A surface made largely of prolines and aliphatic side chains, edged with acidic groups, poses a double problem: a binder has to cover the nonpolar patch while accommodating the polar atoms around it. Here that surface belongs to a type 1 glutamine amidotransferase-like domain-containing protein from Actinomycetes, and the binder is a nanobody. All structures and binding outcomes below are computed predictions, and none has been measured.

Target sequence: MLYVAGGNTVVLLASLRRRGADVVLIEKVRAGLPYIGSSAGSIVTGPSLEPVSIMDDPSEAPELTDRNGLGLVDTVVIPHADGALPPYPPELITQIKQTYDSEYPLTFLDDDQALLVENGPPRLIASP

Starting nanobody: EVQLVESGGGLVQAGGSLRLSCVASGITIGHPPLAWYRQPPGNERDWVATIGSTPTLYADSVKGRFTVSRDNAKNTLYLQMNSLEPEDTATYYCWDNRNEIWGQGTLVTVSS

Here is the predicted structure of the unmutated complex.
């Protein structure tokens, strides 16, 4: 089982791609390695980092020009969905939903939740 | 030592404008996310705007009237407030998420 935690998702994805760790990670998870992601670790598994760009500043990894995620799941995770973190109140989370809901399936993740990926539909679990 | 200091508040008549400043020391303002909040007298803090490197998002109550900008050379975040209404009366705070700190606040009073 692999657990990937938070930080800036653009920095995380850039780090994975720099040494090809993304390819190995995708192969292992598709072969059945259980994967748990919280915050950045959950967002990176989806199709795109664009819906969270207000949360995870792309300028912190300017070398990352392709902001598609790992493609392990078909949904974009929106973190901090309980509205408890000051820059991301419930009204802001609602605006993200209104902007991107027609383009991507969205999964809203509270700060005490994580995403479990097991080569199938992902599940929300309590954060370990 | 990391500090945020808001300034530019004061008394203004309805329909007027003010520009607030949030000056940072010990951090670089160019590292979002940053936010503006306000606390009306006797009420909870209300979200005003969140500043990212992509679009800035605004509360619906201020959209079209308030604009966030920044000057990286001065390490300063600005809130331009136009068409002020008495309901905009509040203490205005900036928030730096990276360091999890608030500024001290600056009072804006809008008279009718």
């Amino acid at each position: 089982m692999l657990y990937v935690a938070g930080g800036n998702t653009v920095v995380l994805l850039a780090s994975l791609r720099r040494r090809g760790a993304d390819v190995v990670l995708i192969e292992k998870v598709r072969a059945g390695l259980p994967y748990i992601g919280s915050s950045a670790g959950s967002i990176v598994t989806g199709p795109s980092l664009e819906p969270v760009s207000i949360m995870d500043d792309p300028s912190e990894a300017p070398e990352l020009t392709d902001r598609n995620g790992l493609g392990l799941v078909d949904t974009v995770v929106i973190p901090h969905a309980d509205g408890a973190l000051p820059p991301y109140p419930p009204e802001l989370i609602t605006q993200i939903k209104q902007t991107y809901d027609s383009e991507y399936p969205l999964t809203f993740l509270d700060d005490d939740q994580a995403l479990l990926v097991e080569n199938g539909p992902p599940r929300l679990i309590a954060s370990p | 030592e990391v500090q945020l200091v808001e300034s530019g508040g004061g008394l203004v008549q309805a329909g007027g404008s003010l520009r607030l400043s949030c000056v940072a020391s010990g951090i670089t303002i160019g590292h979002p996310p940053l936010a503006w909040y306000r606390q009306p007298p006797g009420n909870e803090r209300d979200w005003v705007a969140t500043i990212g490197s992509t679009p800035t998002l605004y509360a619906d109550s201020v959209k079209g009237r308030f604009t966030v900008s920044r000057d990286n050379a001065k390490n300063t975040l600005y809130l331009q407030m136009n068409s002020l209404e008495p309901e905009d009366t509040a203490t205005y705070y900036c928030w730096d998420n990276r360091n999890e700190i608030w500024g001290q606040g600056t009072l804006v009073t809008v008279s009718s």

Numbering runs sequentially along each chain and follows no antibody scheme. The target's site combines helical residues, including I54, E91, L92 and Q95, with loops carrying D57 and the stretch P86, P87, Y88, P89. Each variant mutates the nanobody and is compared with the reference, the best design up to that point.

L57 in CDR2 rests against the target's I54 and L92. If you try L57→H, what outcome for binding would you anticipate?

A predicted decline, with no reliable placement of the nanobody. Histidine is more polar than leucine and probably makes a poorer partner for these aliphatic side chains.

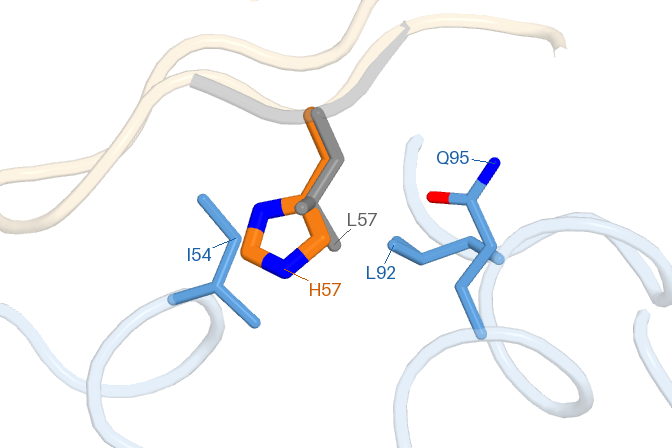
L57→H beside the target's I54, L92 and Q95, with the old side chain gray, the new one orange and target residues blue. Only one of the repeated predictions is pictured each time, with dashes for its possible hydrogen bonds; some don't hold up in repeat predictions, and the text doesn't count them.

The nanobody's S53, in CDR2, hydrogen-bonds to the target's D57. What happens to predicted affinity when S53→M is introduced?

It falls, and the docking becomes uncertain. Methionine has no hydroxyl to offer the carboxylate, which may account for the loss.

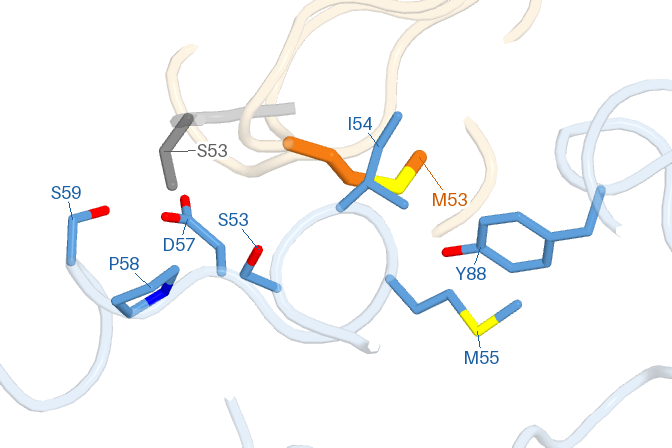
S53→M, laid onto the reference pose, near the target's D57 and P58.

T50 in CDR2 touches the target's I54, P87 and L92 and hydrogen-bonds to the backbone of P87. Does T50→F leave the target bound more firmly in the prediction?

No, less firmly, and no convincing complex emerges. Phenylalanine suits nonpolar neighbors in principle, but it gives up the hydroxyl and is probably too bulky here.

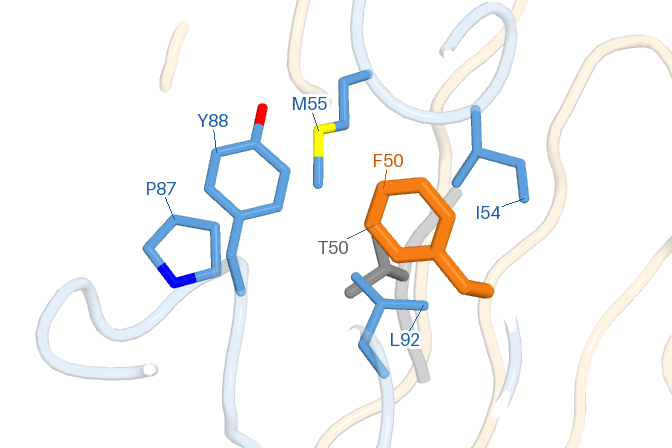
T50→F among the target's I54, P87, Y88 and L92.

The nanobody's T54, in CDR2, only grazes the target's S53 and I54. What would you expect of binding with T54→D?

A predicted decline, with no dependable binding geometry. Such faint contacts do not explain the result, and the starting design stays the reference.

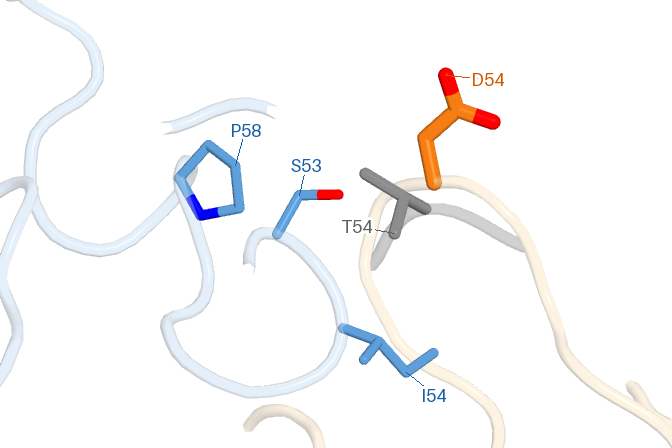
T54→D near the target's S53, I54 and P58.

T50 lies amid the target's I54, P87 and L92, bonded to the P87 backbone. How does modelled affinity respond to T50→D?

It drops, and the nanobody's position is unresolved. Aspartate is close to threonine in size, but burying a charge is costly, and a carboxylate cannot donate a hydrogen bond to a backbone carbonyl.

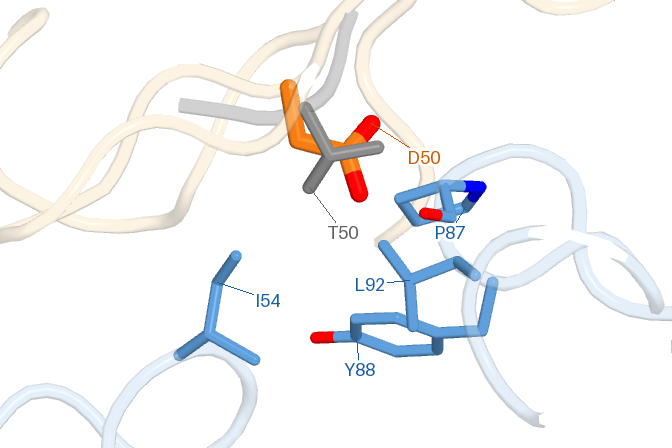
T50→D, superimposed on the reference pose, with the target's I54, P87, Y88 and L92.

W95 in CDR3 lies against the target's P86 and P87. Is the computed hold any firmer with W95→F?

No, it is weaker, and the arrangement of the complex is in doubt. Proline rings stack well on aromatic faces, and the smaller phenyl ring probably covers them less fully than an indole does.

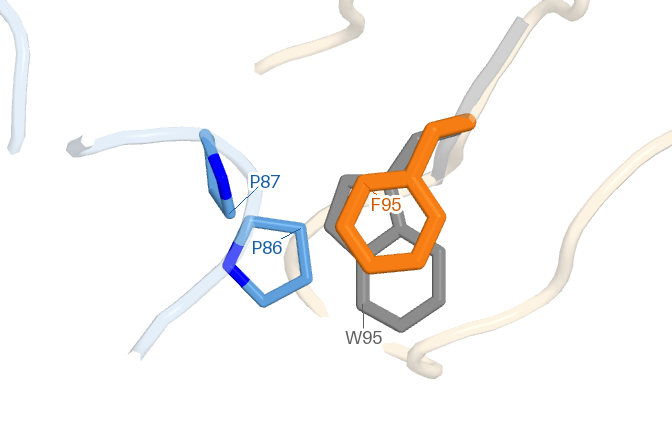
W95→F, placed on the reference pose, beside the target's P86 and P87.

Consider T50 again, with its nonpolar contacts and its bond to the target's P87 backbone. What would you anticipate from T50→K?

Binding is predicted to decline, without a trustworthy docking. Lysine can donate hydrogen bonds, but it is long and charged. With phenylalanine and aspartate also losing, this position seems to need a small, neutral hydrogen-bond donor.

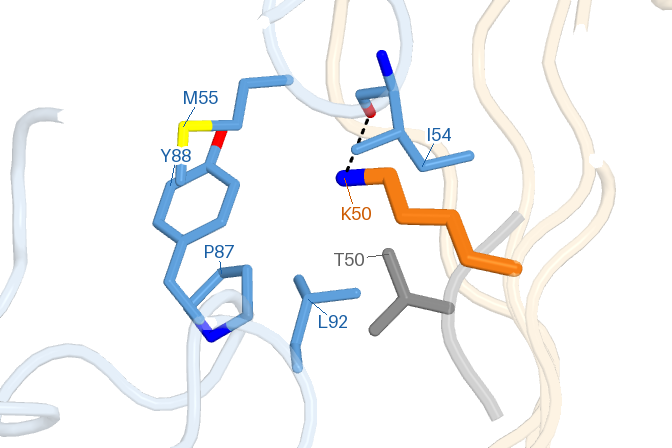
T50→K surrounded by the target's I54, M55, P87, Y88 and L92.

P32 in CDR1 leans on the target's D57. What happens to predicted affinity with P32→N?

It falls, leaving no clear binding mode. Asparagine could in principle bond to the aspartate, but proline restrains the backbone, and CDR1 may depend on that stiffness.

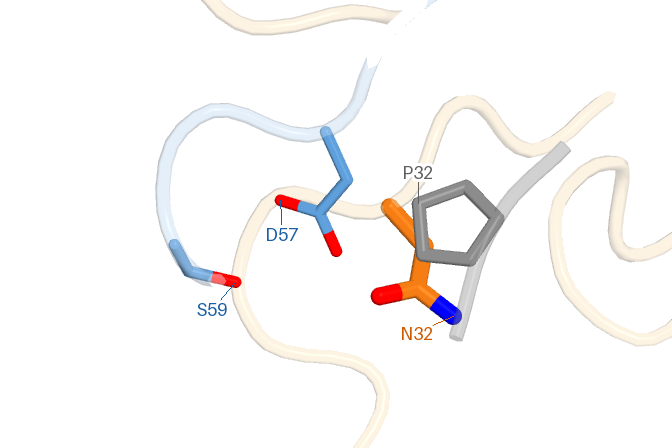
P32→N near the target's D57 and S59.

A59 in CDR2 makes only glancing contact with the target's E91. Does A59→H give firmer modelled binding than the reference?

No, looser, and the complex is poorly defined. The old contact explains little, though an imidazole may not fit where a methyl group does.

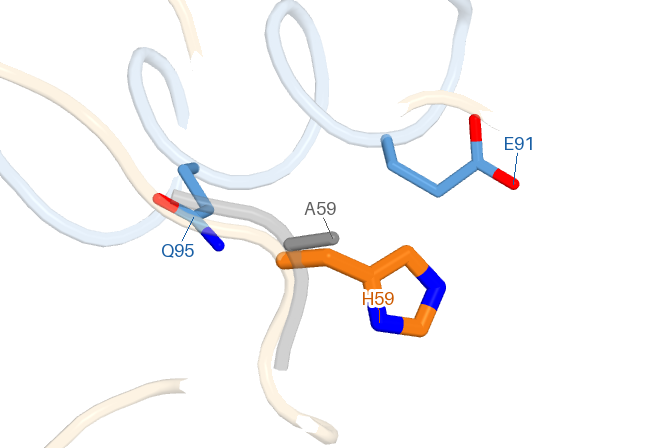
A59→H beside the target's E91 and Q95.

The hydroxyl of the nanobody's S53 bonds to the target's acidic D57. If you try S53→K, what outcome would you expect?

A predicted decline, with no settled orientation on the target. A salt bridge looks plausible on paper, but lysine probably reaches too far to replace serine's short-range bond.

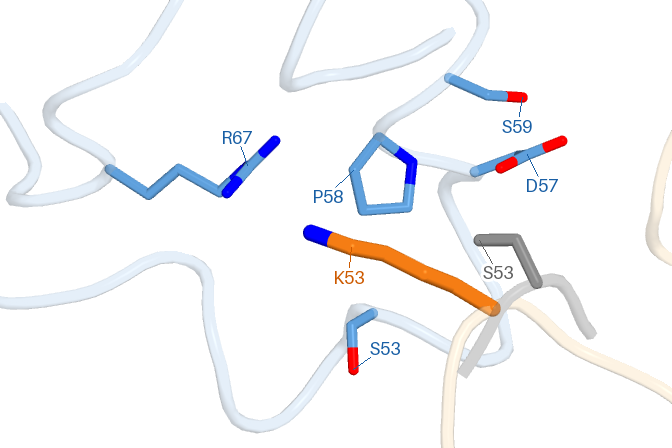
S53→K, overlaid on the reference pose, with the target's D57, P58, S59 and R67.

Y58 in CDR2 hydrogen-bonds through its backbone to the target's Q95. How does predicted affinity change with Y58→V?

It rises, and this variant becomes the reference. V58 keeps the backbone bond. Elsewhere, the nanobody's P55 now touches the target's S53 and its D60 hydrogen-bonds to Q95, while P32 loses contact with the target's D57. The benefit looks indirect: valine favors extended backbones and may help this segment settle against the target.

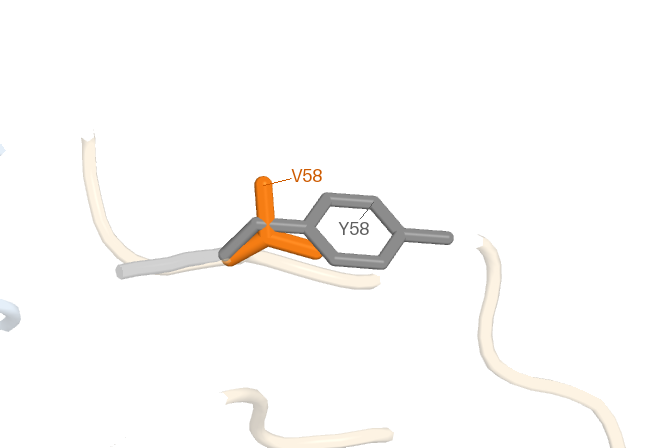
Y58→V, with no target residue close enough to be drawn.

In the new reference, W95 still covers the target's P86 and P87. Is the target predicted to be held more firmly after W95→A?

No, far less firmly, and no credible complex forms. A methyl group presumably leaves the prolines uncovered. Together with the phenylalanine result, this suggests that the full tryptophan ring matters.

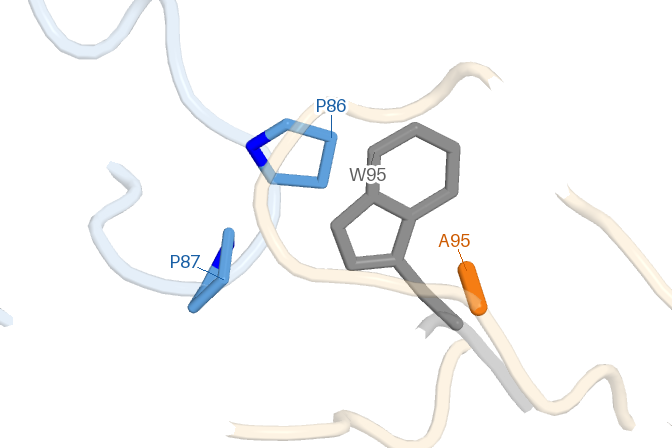
W95→A, laid onto the reference pose, opposite the target's P86 and P87.

H31 in CDR1 hydrogen-bonds to the target's E60 in this reference. What would you anticipate for binding with H31→T?

A large predicted decline, with the docking left uncertain. Threonine can also donate a hydrogen bond, but it may be too short to reach the glutamate.

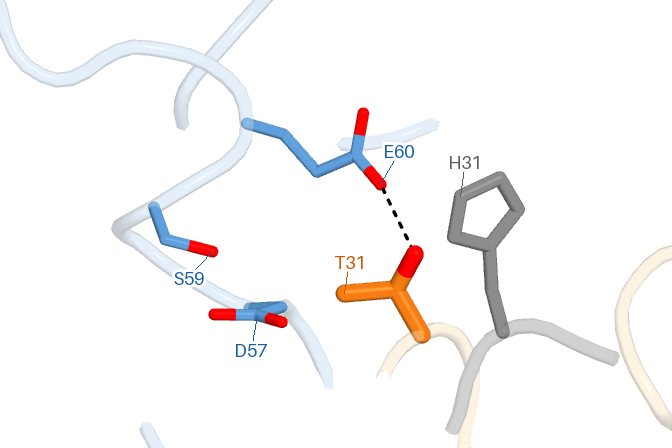
H31→T near the target's D57, S59 and E60.

A35 in CDR1 just brushes the target's P86 and P87. What happens to computed affinity when A35→P is introduced?

It falls steeply, and the nanobody cannot be placed reliably. Proline lacks a backbone NH and may distort the strand that supports this face of the binder.

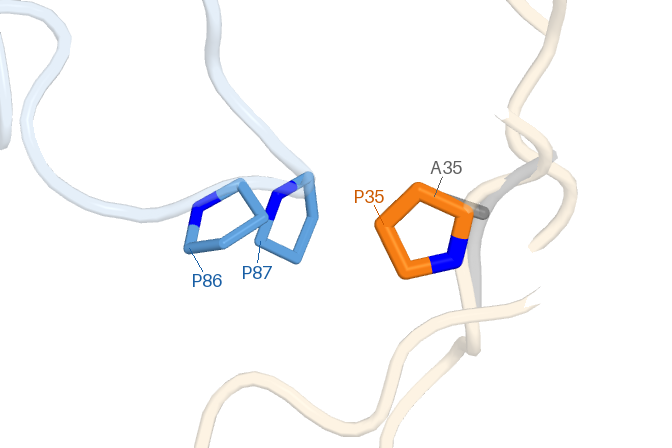
A35→P, set on the reference pose, by the target's P86 and P87.

The nanobody's S53 now both touches and hydrogen-bonds to the target's D57. Does S53→Y tighten the modelled complex?

No, it loosens it greatly, and no convincing geometry remains. Tyrosine keeps a hydroxyl but carries it at the far end of a ring. Methionine, lysine and tyrosine are all much larger than serine, so size is a likely common cause.

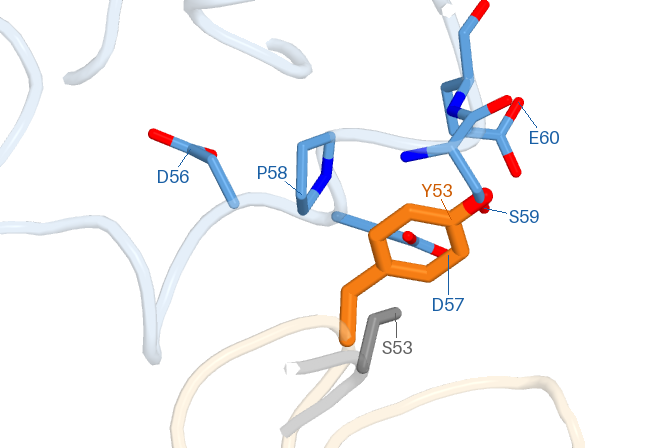
S53→Y, superimposed on the reference pose, with the target's D56, D57, P58, S59 and E60.

A35 has only light contact with the target's P86 and P87. If you try A35→T, what would you expect?

A large predicted decline, again without a clear binding mode. Threonine is comfortable in strands, so crowding is the likelier cause, and it could apply to proline too. A lightly touching residue may still have no room to grow.

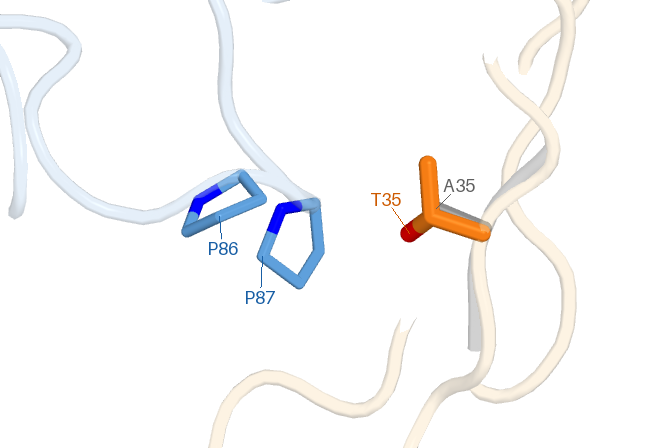
A35→T, overlaid on the reference pose, next to the target's P86 and P87.

The nanobody's L57 sits against the target's I54 and L92. What happens to predicted affinity with L57→Y?

It rises, and the mutation joins V58 in the reference. Y57 keeps the contacts with I54 and L92 and extends to the target's Q95 and I96. Its broad ring probably covers more of the helical patch than leucine does, which the smaller, more polar histidine ring may be unable to do.

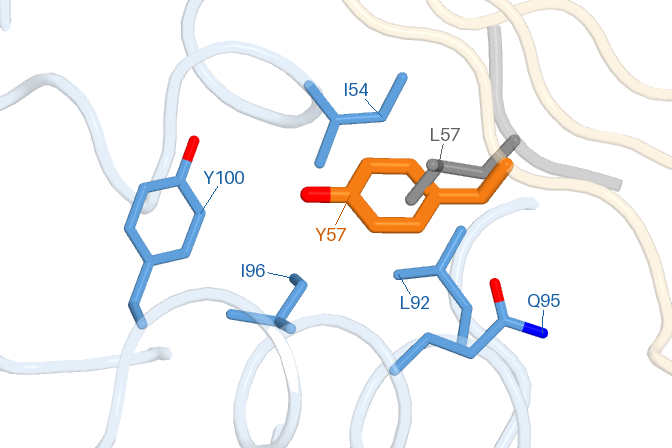
L57→Y among the target's I54, L92, Q95, I96 and Y100.

With Y57 and V58 in place, the nanobody's T54 has no consistent contact with the target. Does T54→D leave the target bound more firmly in the prediction?

Yes, more firmly, and the mutation is kept. D54 makes no consistent contact either, so the contacts do not explain the gain. The same mutation loses in the starting design, which suggests that its effect depends on the rest of CDR2.

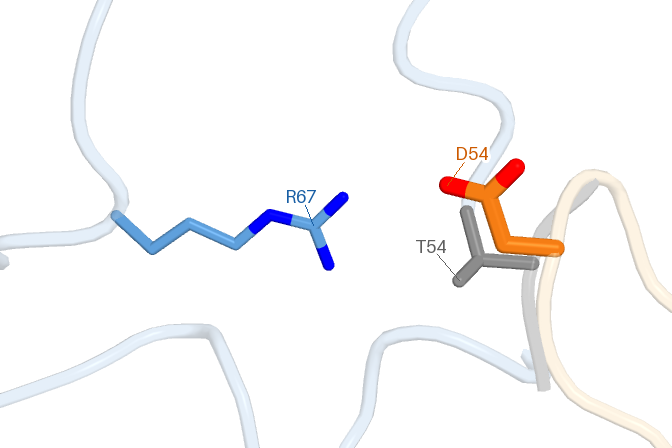
T54→D with the target's R67.

The best design overall carries T54→D/L57→Y/Y58→V. It is predicted to bind far better than the starting nanobody, although the modelled interface is only moderately certain.

Final nanobody: EVQLVESGGGLVQAGGSLRLSCVASGITIGHPPLAWYRQPPGNERDWVATIGSDPTYVADSVKGRFTVSRDNAKNTLYLQMNSLEPEDTATYYCWDNRNEIWGQGTLVTVSS

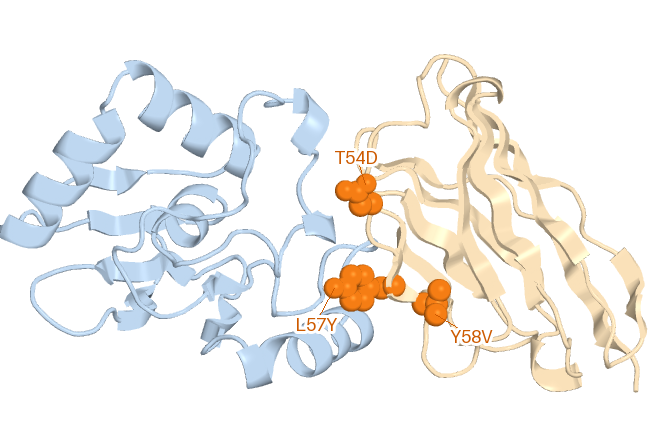
The whole final complex, with the target pale blue, the nanobody pale orange and the side chains that differ from the start as orange spheres.

The predictions favor a binder that covers this target's nonpolar surfaces with broad rings and keeps small residues where space appears tight. The target's P86 and P87 loop is best served by tryptophan at nanobody position 95, alanine at 35 and threonine at 50, whose hydroxyl can bond to the loop's backbone. The nanobody's P33, Y37, N97 and W102 also meet this loop, and its W47 covers the target's P89, E91 and L92, though none of these is tested by mutation. On the helical patch formed by the target's I54, L92, Q95 and I96, tyrosine is preferred at binder position 57, with valine beside it at 58 bonding to Q95 through its backbone.

Along the target's acidic edge, the predictions favor a short hydrogen-bond donor, serine, at binder position 53, together with H31 and P32. They argue against long or bulky side chains at 53, charge or bulk at 50, proline or threonine at 35, smaller residues at 95, and histidine at 57 or 59. Aspartate at binder position 54 is favored only in the design that already carries Y57 and V58, so it should not be treated as a general preference of this target.